Side-chain replacements in a minibinder against an SCP domain-containing protein

The target is an SCP domain-containing protein from Spermatophyta: MAMNKQSWSLTLLVVLCTMGMVHLCHAQNSPQDYLNPHNAARTRLNVGPLTWDDNVAAFAQNYANQRARDCNLIHSGGPYGENLFGGSGADFSAADAVNAWVNEKADYDYNSNTCAAGKQCGHYTQVVWRNSVRLGCAKVRCNNGGIFITCNYNPPGNFIGQKPY

The starting minibinder is: QIYPVTLMVTNDGSLYRVIVEFEEDASLEEIIEKFKKLYKLGSKQARLTPKQLKKQLKQLKKDTKKFKKAVLKFKKENQ

Structure prediction before any mutation:
């Protein structure tokens, strides 16, 4: 007995509806939205992947909530490695923050473990820090309309005098 | 008998750590010189300005004094 063509039409309608809503329902701040660009950079270096840690993420969320008052790029002083991103004028995503951090690779010289003069590389080196294995991140919109994003890393990386990998 | 001292060094949302381990009987000057060597090594790694480095050295002196006071207190209480 041939399959009913109406069931195929219903399946197509569901796909079109979800495709039409995918742009509006896409999570820009899910664990995977942070993990994927981190792990893409780490895979290119044969560094093991980060995994999401709910306790590290809870720390990140609690700290981001404290920063919502002013969006100032102030570190938490906590036990984790930490990358901060601040921006205004757009609804910056997890990928925006992590890509900005990874792009610092262009200024980083691995052989000497140095950063180009006038540049910063410490976000990139934390992203690819081999011995960091757990990730937790959060994003908040601040009272001034800006976006504050923090990622925390356990164990912490970026020890002076050590290479990331 | 070995004690770590940790300082955090920050630059525009990135975070570095300096950990130096000291023998129990290390002088304050020895501890400070170890930290100075690590800061010099990392000056092109973290790209600190001279002003930022001076600020961190002041904090290092404070933390080292606290550390030495704690060691002396512990020794006195356990004689």
């Amino acid at each position: 007995m041939a399959m009913n063509k109406q069931s195929w039409s219903l399946t197509l309608l569901v796909v079109l509806c979800t495709m039409g809503m995918v742009h509006l329902c896409h999570a820009q701040n899910s664990p995977q939205d942070y993990l994927n660009p981190h792990n893409a950079a780490r895979t290119r270096l044969n560094v093991g992947p980060l995994t999401w840690d709910d306790n590290v993420a809870a720390f990140a969320q609690n700290y981001a909530n404290q920063r919502a008052r002013d969006c100032n790029l102030i570190h938490s002083g906590g036990p984790y490695g930490e990358n901060l991103f601040g921006g205004s004028g757009a609804d910056f995503s997890a990928a925006d923050a992590v890509n900005a951090w990874v792009n610092e690779k262009a200024d980083y010289d691995y052989n000497s473990n140095t950063c180009a003069a006038g540049k910063q590389c410490g976000h990139y080196t934390q992203v690819v820090w081999r011995n960091s294995v757990r990730l937790g991140c959060a994003k908040v919109r601040c009272n001034n309309g800006g976006i504050f994003i923090t990622c925390n890393y356990n164990p912490p990386g970026n020890f002076i005098g050590q290479k990331p990998y | 008998q070995i004690y770590p001292v940790t300082l955090m060094v920050t630059n525009d949302g990135s975070l570095y750590r300096v950990i130096v381990e000291f023998e129990e009987d290390a002088s304050l000057e020895e501890i400070i010189e170890k930290f100075k060597k690590l800061y010099k090594l990392g000056s092109k790694q973290a790209r600190l300005t001279p002003k930022q480095l001076k600020k961190q050295l002041k904090q290092l002196k404070k933390d080292t004094k606290k550390f030495k006071k704690a060691v002396l207190k512990f020794k006195k209480e356990n004689q």

Every structure and effect described here is a computed prediction, and binding has not been measured.

What happens when the binder's first helix takes both Gly42Tyr and Lys44Arg? The variant ranks far lower than the starting design, which remains the incumbent. Tyr42 settles against target Ile160, but Arg44 loses the lysine's packing on target Thr114 and its backbone hydrogen bond with Cys115. Either replacement could be responsible.

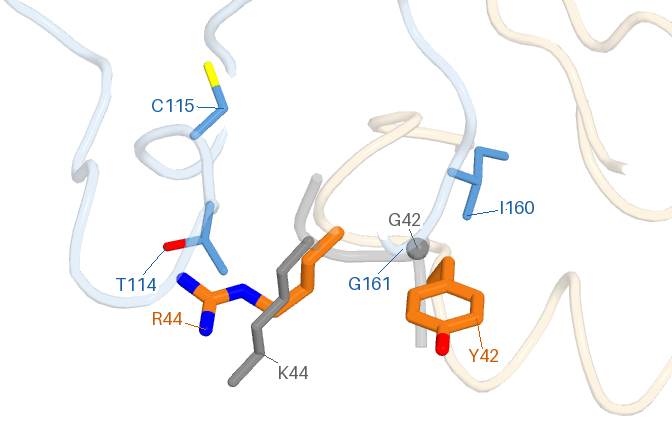
Gly42Tyr and Lys44Arg, with old side chains gray, new ones orange, and target Thr114, Cys115 and Ile160 blue. Dashes in these pictures mark polar contacts in a single prediction; some don't hold up in repeat predictions, and the text doesn't count them.

How does the binder fare with Asn11Arg in its first strand and Arg17Tyr in its second? Predicted binding is greatly reduced. In the incumbent, Arg17 hydrogen-bonds to the backbone of target Gly78 and Tyr80, lies against Pro156 and Phe159, and pairs its own backbone with Asn158 and Ile160. The variant cannot be placed reliably, so its contacts are unknown.

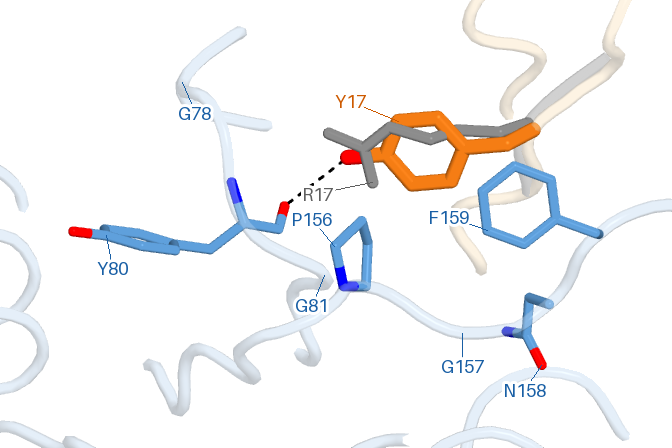
Arg17Tyr beside target Gly78, Tyr80, Pro156 and Phe159.

What about Arg17Ile, with Gly13Ile in the loop between those strands? This pair is far inferior by the score, again with no dependable bound arrangement. The incumbent's Gly13 makes backbone hydrogen bonds to target His75, Leu84 and His123. A branched side chain may not fit such close quarters, though its effect is confounded with the loss of arginine.

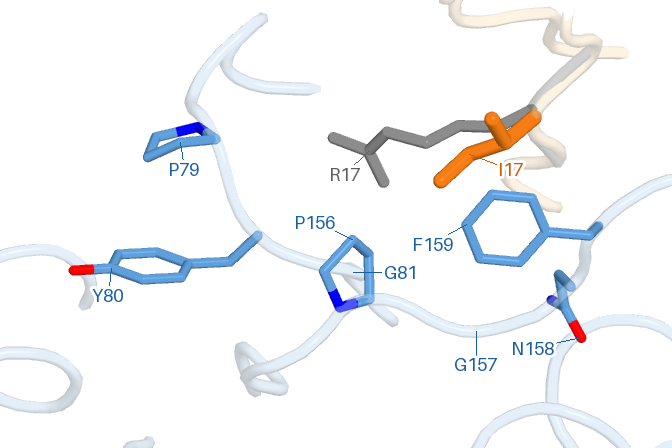
Arg17Ile near target Tyr80, Pro156 and Phe159.

Does Arg47Met, in the loop after the binder's first helix, make a difference? It ranks lower. Methionine still rests against target Cys115 and Ala117, but the hydrogen bond to the Cys115 backbone is gone. Its side chain has no donor, which probably explains the cost.

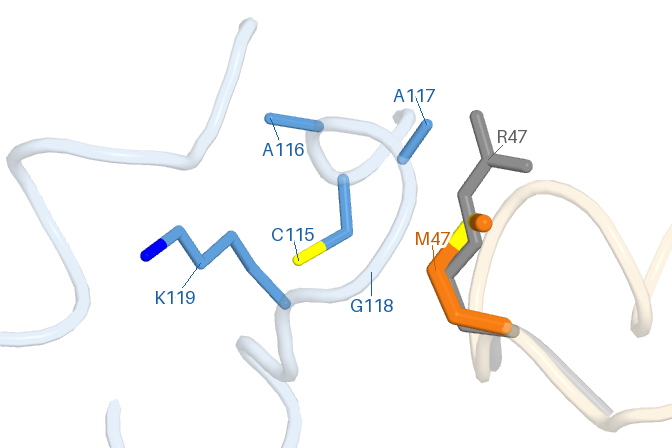
Arg47Met alongside target Cys115 and Ala117.

What does Arg17Asn do on its own? It sharply reduces predicted binding, and the binder's position becomes uncertain. Here the loss belongs to position 17 alone. Asparagine is polar, but presumably too short to lie along target Pro156 and Phe159 while reaching the backbone near Tyr80.

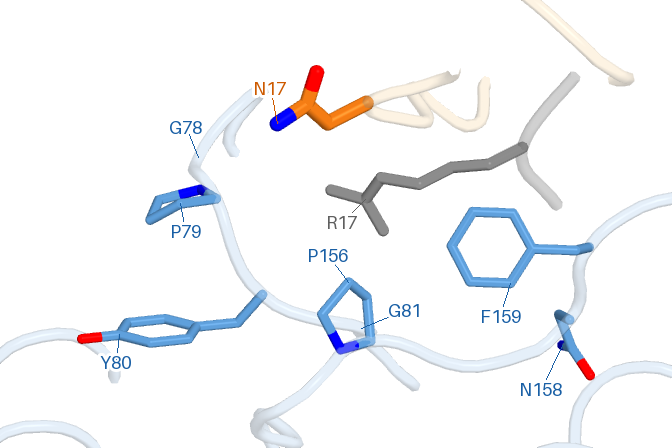
Arg17Asn laid onto the earlier design's pose, with target Gly78, Tyr80 and Phe159.

Where does the binder land with Asp12Tyr in the loop between its strands and Gly42Ile in the helix? It is inferior by the score. Tyr12 keeps touching target Gln120 but gives up the aspartate's hydrogen bond to it. Ile42 meets target Ile160, while binder Lys44 loses its backbone bond with target Cys115. Bulk at 42 may displace the helix, although neither replacement is tested alone.

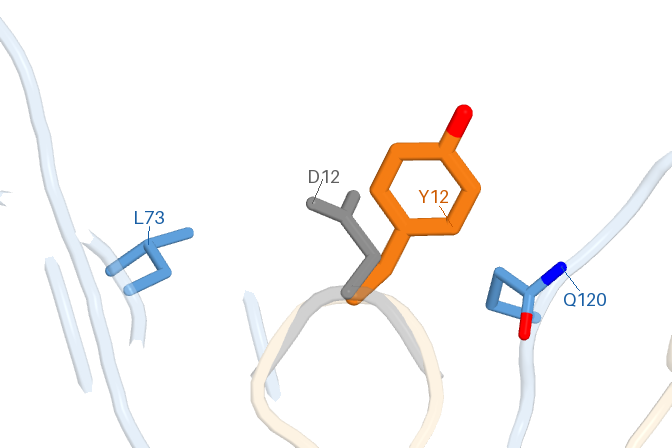
Asp12Tyr with target Leu73 and Gln120.

What follows from a charge reversal, Lys44Glu, combined with the milder Arg47Lys? The design ranks far lower. Glu44 has no lasting contact with the target, and Lys47 keeps only the packing on target Cys115, losing the hydrogen bond there and the contact with Ala117. Together they appear to loosen the hold on this target loop.

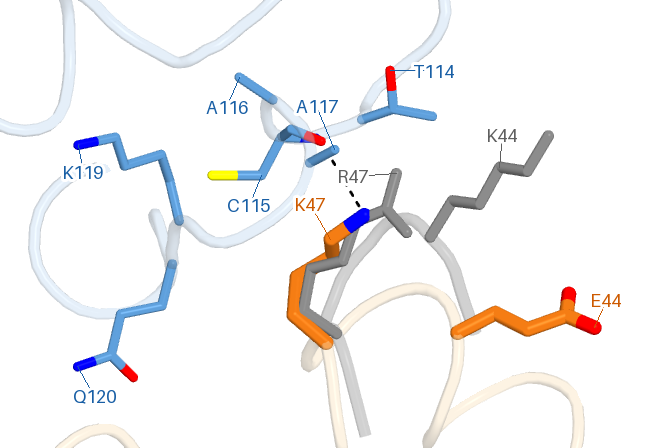
Lys44Glu and Arg47Lys near target Thr114, Cys115 and Ala117.

How do Leu15Gln and Ile19Leu, both in the binder's second strand, compare? Predicted binding is improved, and this variant becomes the incumbent. Gln15 lies against target His75 and keeps the backbone hydrogen bond to Asn158, while Leu19 covers target Phe159 as isoleucine does. The partners are the same, so the contacts leave the gain unexplained.

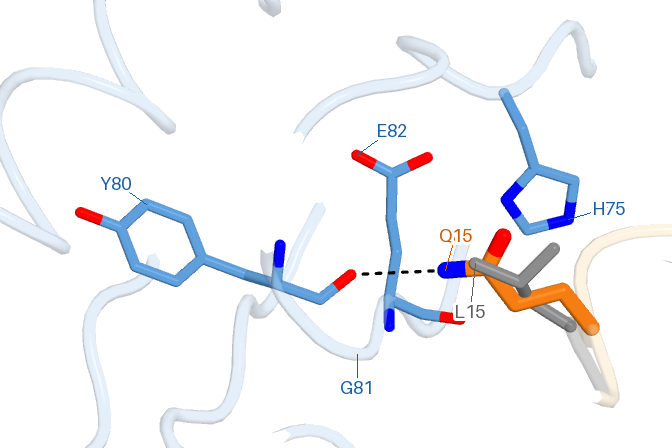
Leu15Gln beside target His75, Tyr80 and Glu82.

What does Ser14Arg do at the start of that strand? It ranks far lower than the new incumbent. Serine sits against target Gly122; arginine adds a salt bridge to Glu104 and packing on Gln120 and His123, while binder Gln45 loses touch with target Asn113. More contacts need not help, and the cost of crowding a long, charged group into this spot may outweigh them.

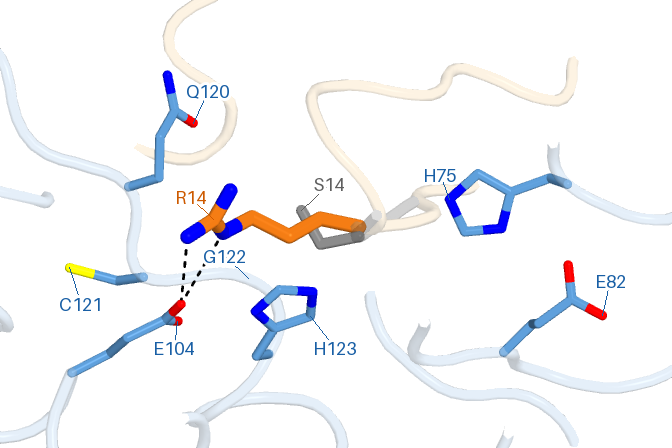
Ser14Arg among target Glu104, Gln120, Gly122 and His123.

And if Arg17Tyr is paired with Leu19Met? The result is far inferior by the score. Tyr17 reproduces the arginine's contacts, including the hydrogen bond to the backbone of target Tyr80, and Met19 stays on target Phe159. Nothing in these contacts accounts for the drop, though it matches the earlier trials that remove Arg17.

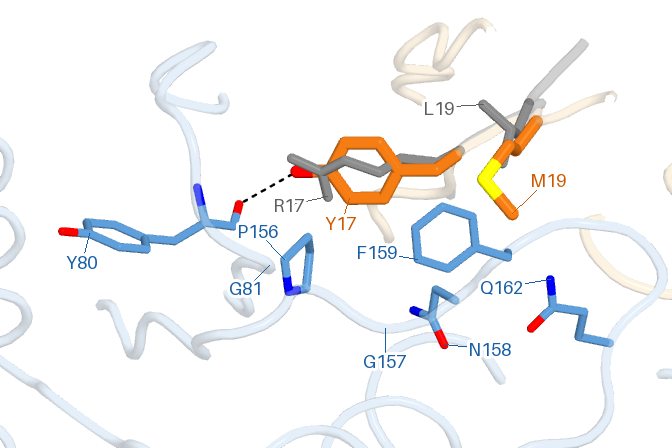
Arg17Tyr and Leu19Met with target Tyr80, Pro156 and Phe159.

What comes of Gly13Asn together with Gln15Tyr? Predicted binding is much reduced. Asn13 presses on target His123 and loses the glycine's backbone bond to His75, while Tyr15 extends over target Gly81 and Glu82. A need for glycine at 13 would fit both trials that replace it, but neither isolates that position.

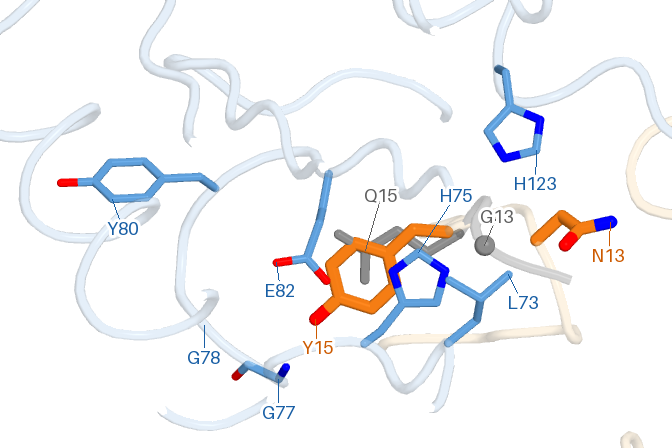
Gly13Asn and Gln15Tyr near target His75, Glu82 and His123.

How does Ser14Arg behave with Val18Trp further along the strand? This variant ranks far lower. Arg14 again forms its salt bridge with target Glu104, Trp18 takes over the valine's contact with target Ile160, and binder Gln15 comes away from target His75. Since Ser14Arg is so costly alone, little can be concluded about the tryptophan.

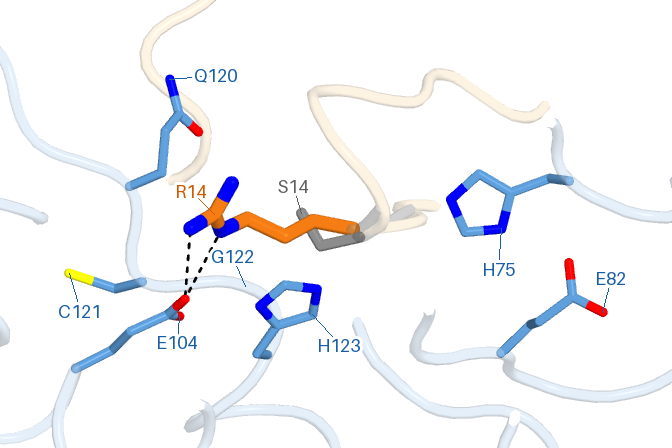
Ser14Arg with target His75, Glu104 and Gln120.

What if Asp12Asn removes a charge from the binder's loop while keeping the side chain's size? The variant is superior by the score and takes over as incumbent. Asp12 only grazes target Gln120 in the preceding design, whereas Asn12 makes a backbone hydrogen bond to target His123. The neutral amide may let the loop sit more comfortably, even though binder Met8 and Lys44 lose contacts.

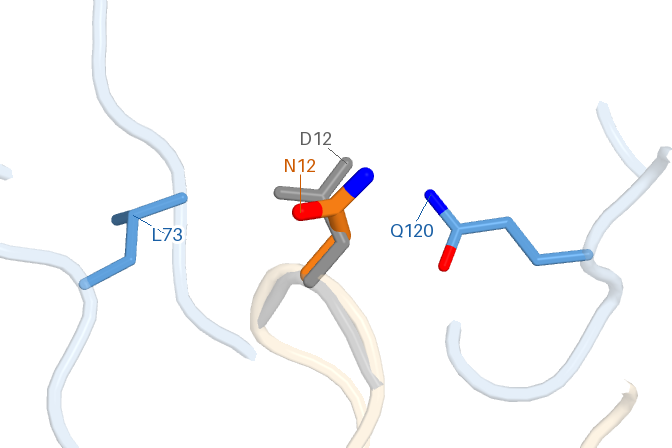
Asp12Asn beside target Leu73 and Gln120.

Where do Ser14His and Arg17Met leave the design? Far lower in the ranking. His14 hydrogen-bonds to target Glu104, Gln120 and His123. Met17 preserves the arginine's packing and backbone pairing but loses the bond to target Tyr80. Extra bulk at 14 and the missing polar tip at 17 are both plausible causes.

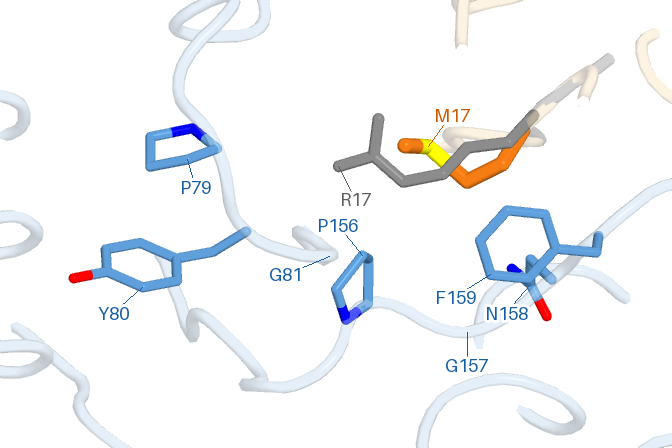
Arg17Met near target Tyr80, Pro156 and Phe159.

What is the effect of Met8Pro and Asn11Ile in the binder's first strand? Predicted binding is improved, and both are carried forward. Pro8 rests on target Gly77, where the methionine only skims Gly78, and position 11 makes little contact either way. Binder Asn12 trades its bond to target His123 for bonds to Lys119 and Gln120, and binder Arg17 reaches the backbone of target Gly78, although binder Gly13 loses bonds. The strands seem to reseat, and neither replacement can be credited separately.

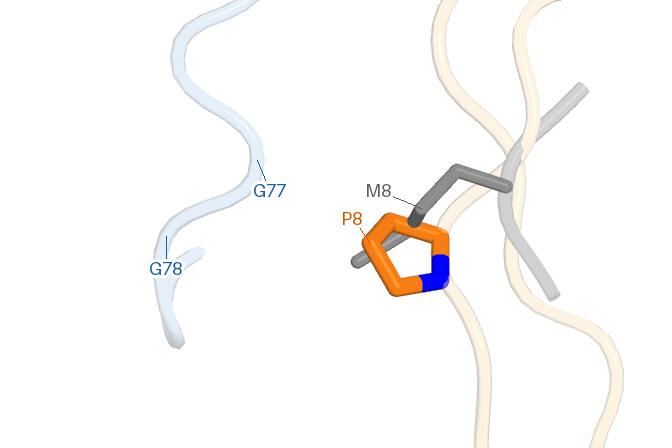
Met8Pro alongside target Gly77 and Gly78.

Does removing a methyl group from that strand, through Thr10Ser, matter? Predicted binding is essentially unchanged, and the incumbent keeps threonine. Thr10 leans on target His75 while serine hardly reaches it, which suggests that this contact contributes little.

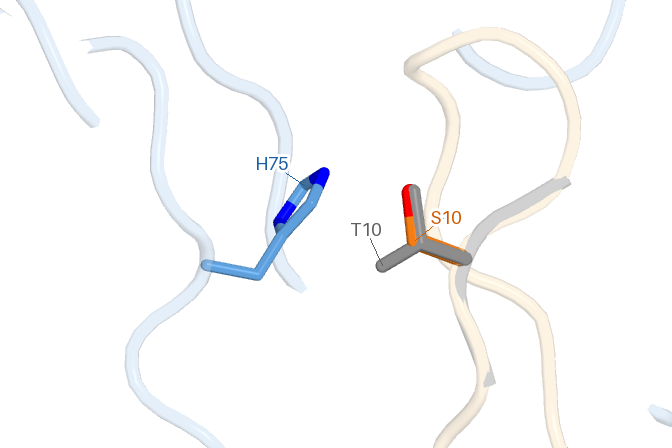
Thr10Ser next to target His75.

How about Ser14Tyr, with Leu41Ile in the binder's first helix? The pair is far inferior by the score. Tyr14 spreads beyond target Gly122 onto Gln120 and His123, and Ile41 largely withdraws from target Ile160. Binder Pro8, Thr10 and Asn12 also lose contacts, as though the ring pushes the strands away, but Leu41Ile may share the blame.

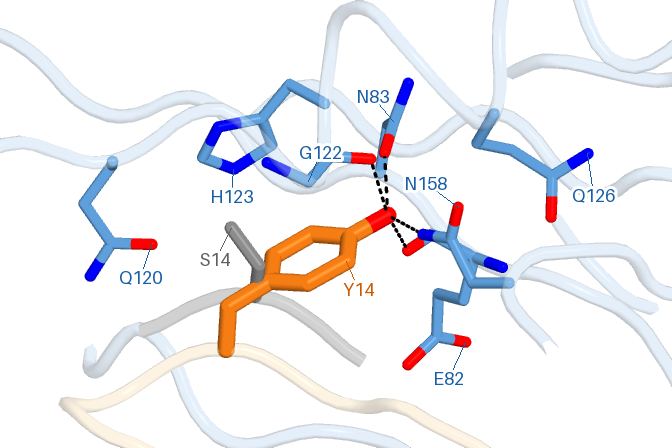
Ser14Tyr among target Gln120, Gly122 and His123.

What happens when Gln15Leu restores the starting residue? The variant ranks about level with the incumbent, so glutamine stays. Leucine gives up a hydrogen bond to the backbone of target Tyr80 and adds packing on Gly81 and Glu82, perhaps an even trade. This hints that Ile19Leu matters more in the earlier pair, though the surrounding design has since changed.

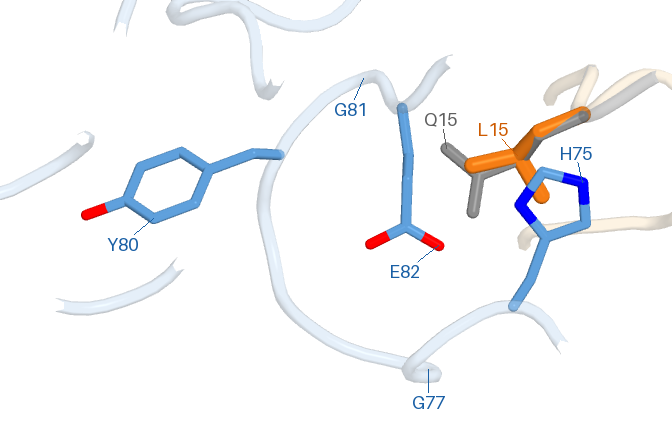
Gln15Leu with target His75, Tyr80, Gly81 and Glu82.

The best design overall carries Met8Pro, Asn11Ile, Asp12Asn, Leu15Gln and Ile19Leu. It ranks far higher than the start, and its interface is predicted with confidence. Its sequence is: QIYPVTLPVTINGSQYRVLVEFEEDASLEEIIEKFKKLYKLGSKQARLTPKQLKKQLKQLKKDTKKFKKAVLKFKKENQ

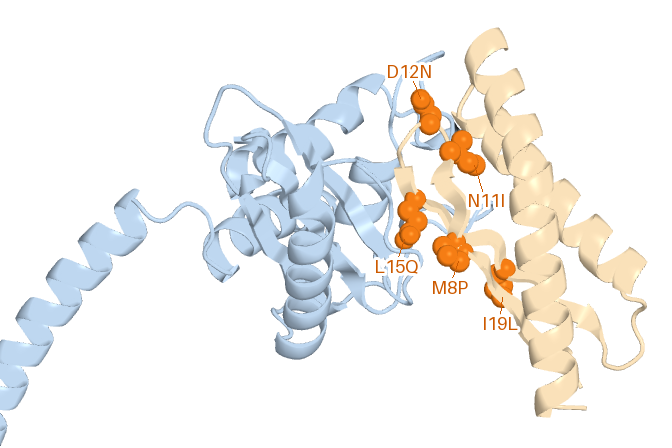
The whole final complex, with the target pale blue, the binder pale orange and side chains that differ from the start as orange spheres.

So what does this target want from a binder? The predictions favor a second strand that pairs with the backbone of target Asn158 and Ile160. Arginine is preferred at binder position 17, probably because its long stem lies on target Pro156 and Phe159 while its tip reaches the backbone from Gly78 to Tyr80. Nearby, binder Leu19 covers target Phe159, and binder Tyr16, which is never varied, joins Leu41 against target Ile160.

Around the binder's turn, the predictions favor neutral asparagine over aspartate at 12, a small serine at 14 and, less certainly, glycine at 13. Proline at 8 and isoleucine at 11 are favored as a pair. Position 15 accepts glutamine or leucine, and position 10 threonine or serine. Binder Gln45 and Arg47 hold the target loop from Thr114 to Gly118, with arginine preferred to methionine at 47.

The changes to avoid are replacing Arg17 and putting a large side chain at 14. Every variant that does either has much weaker predicted binding, even when it shows an attractive new salt bridge or hydrogen bond.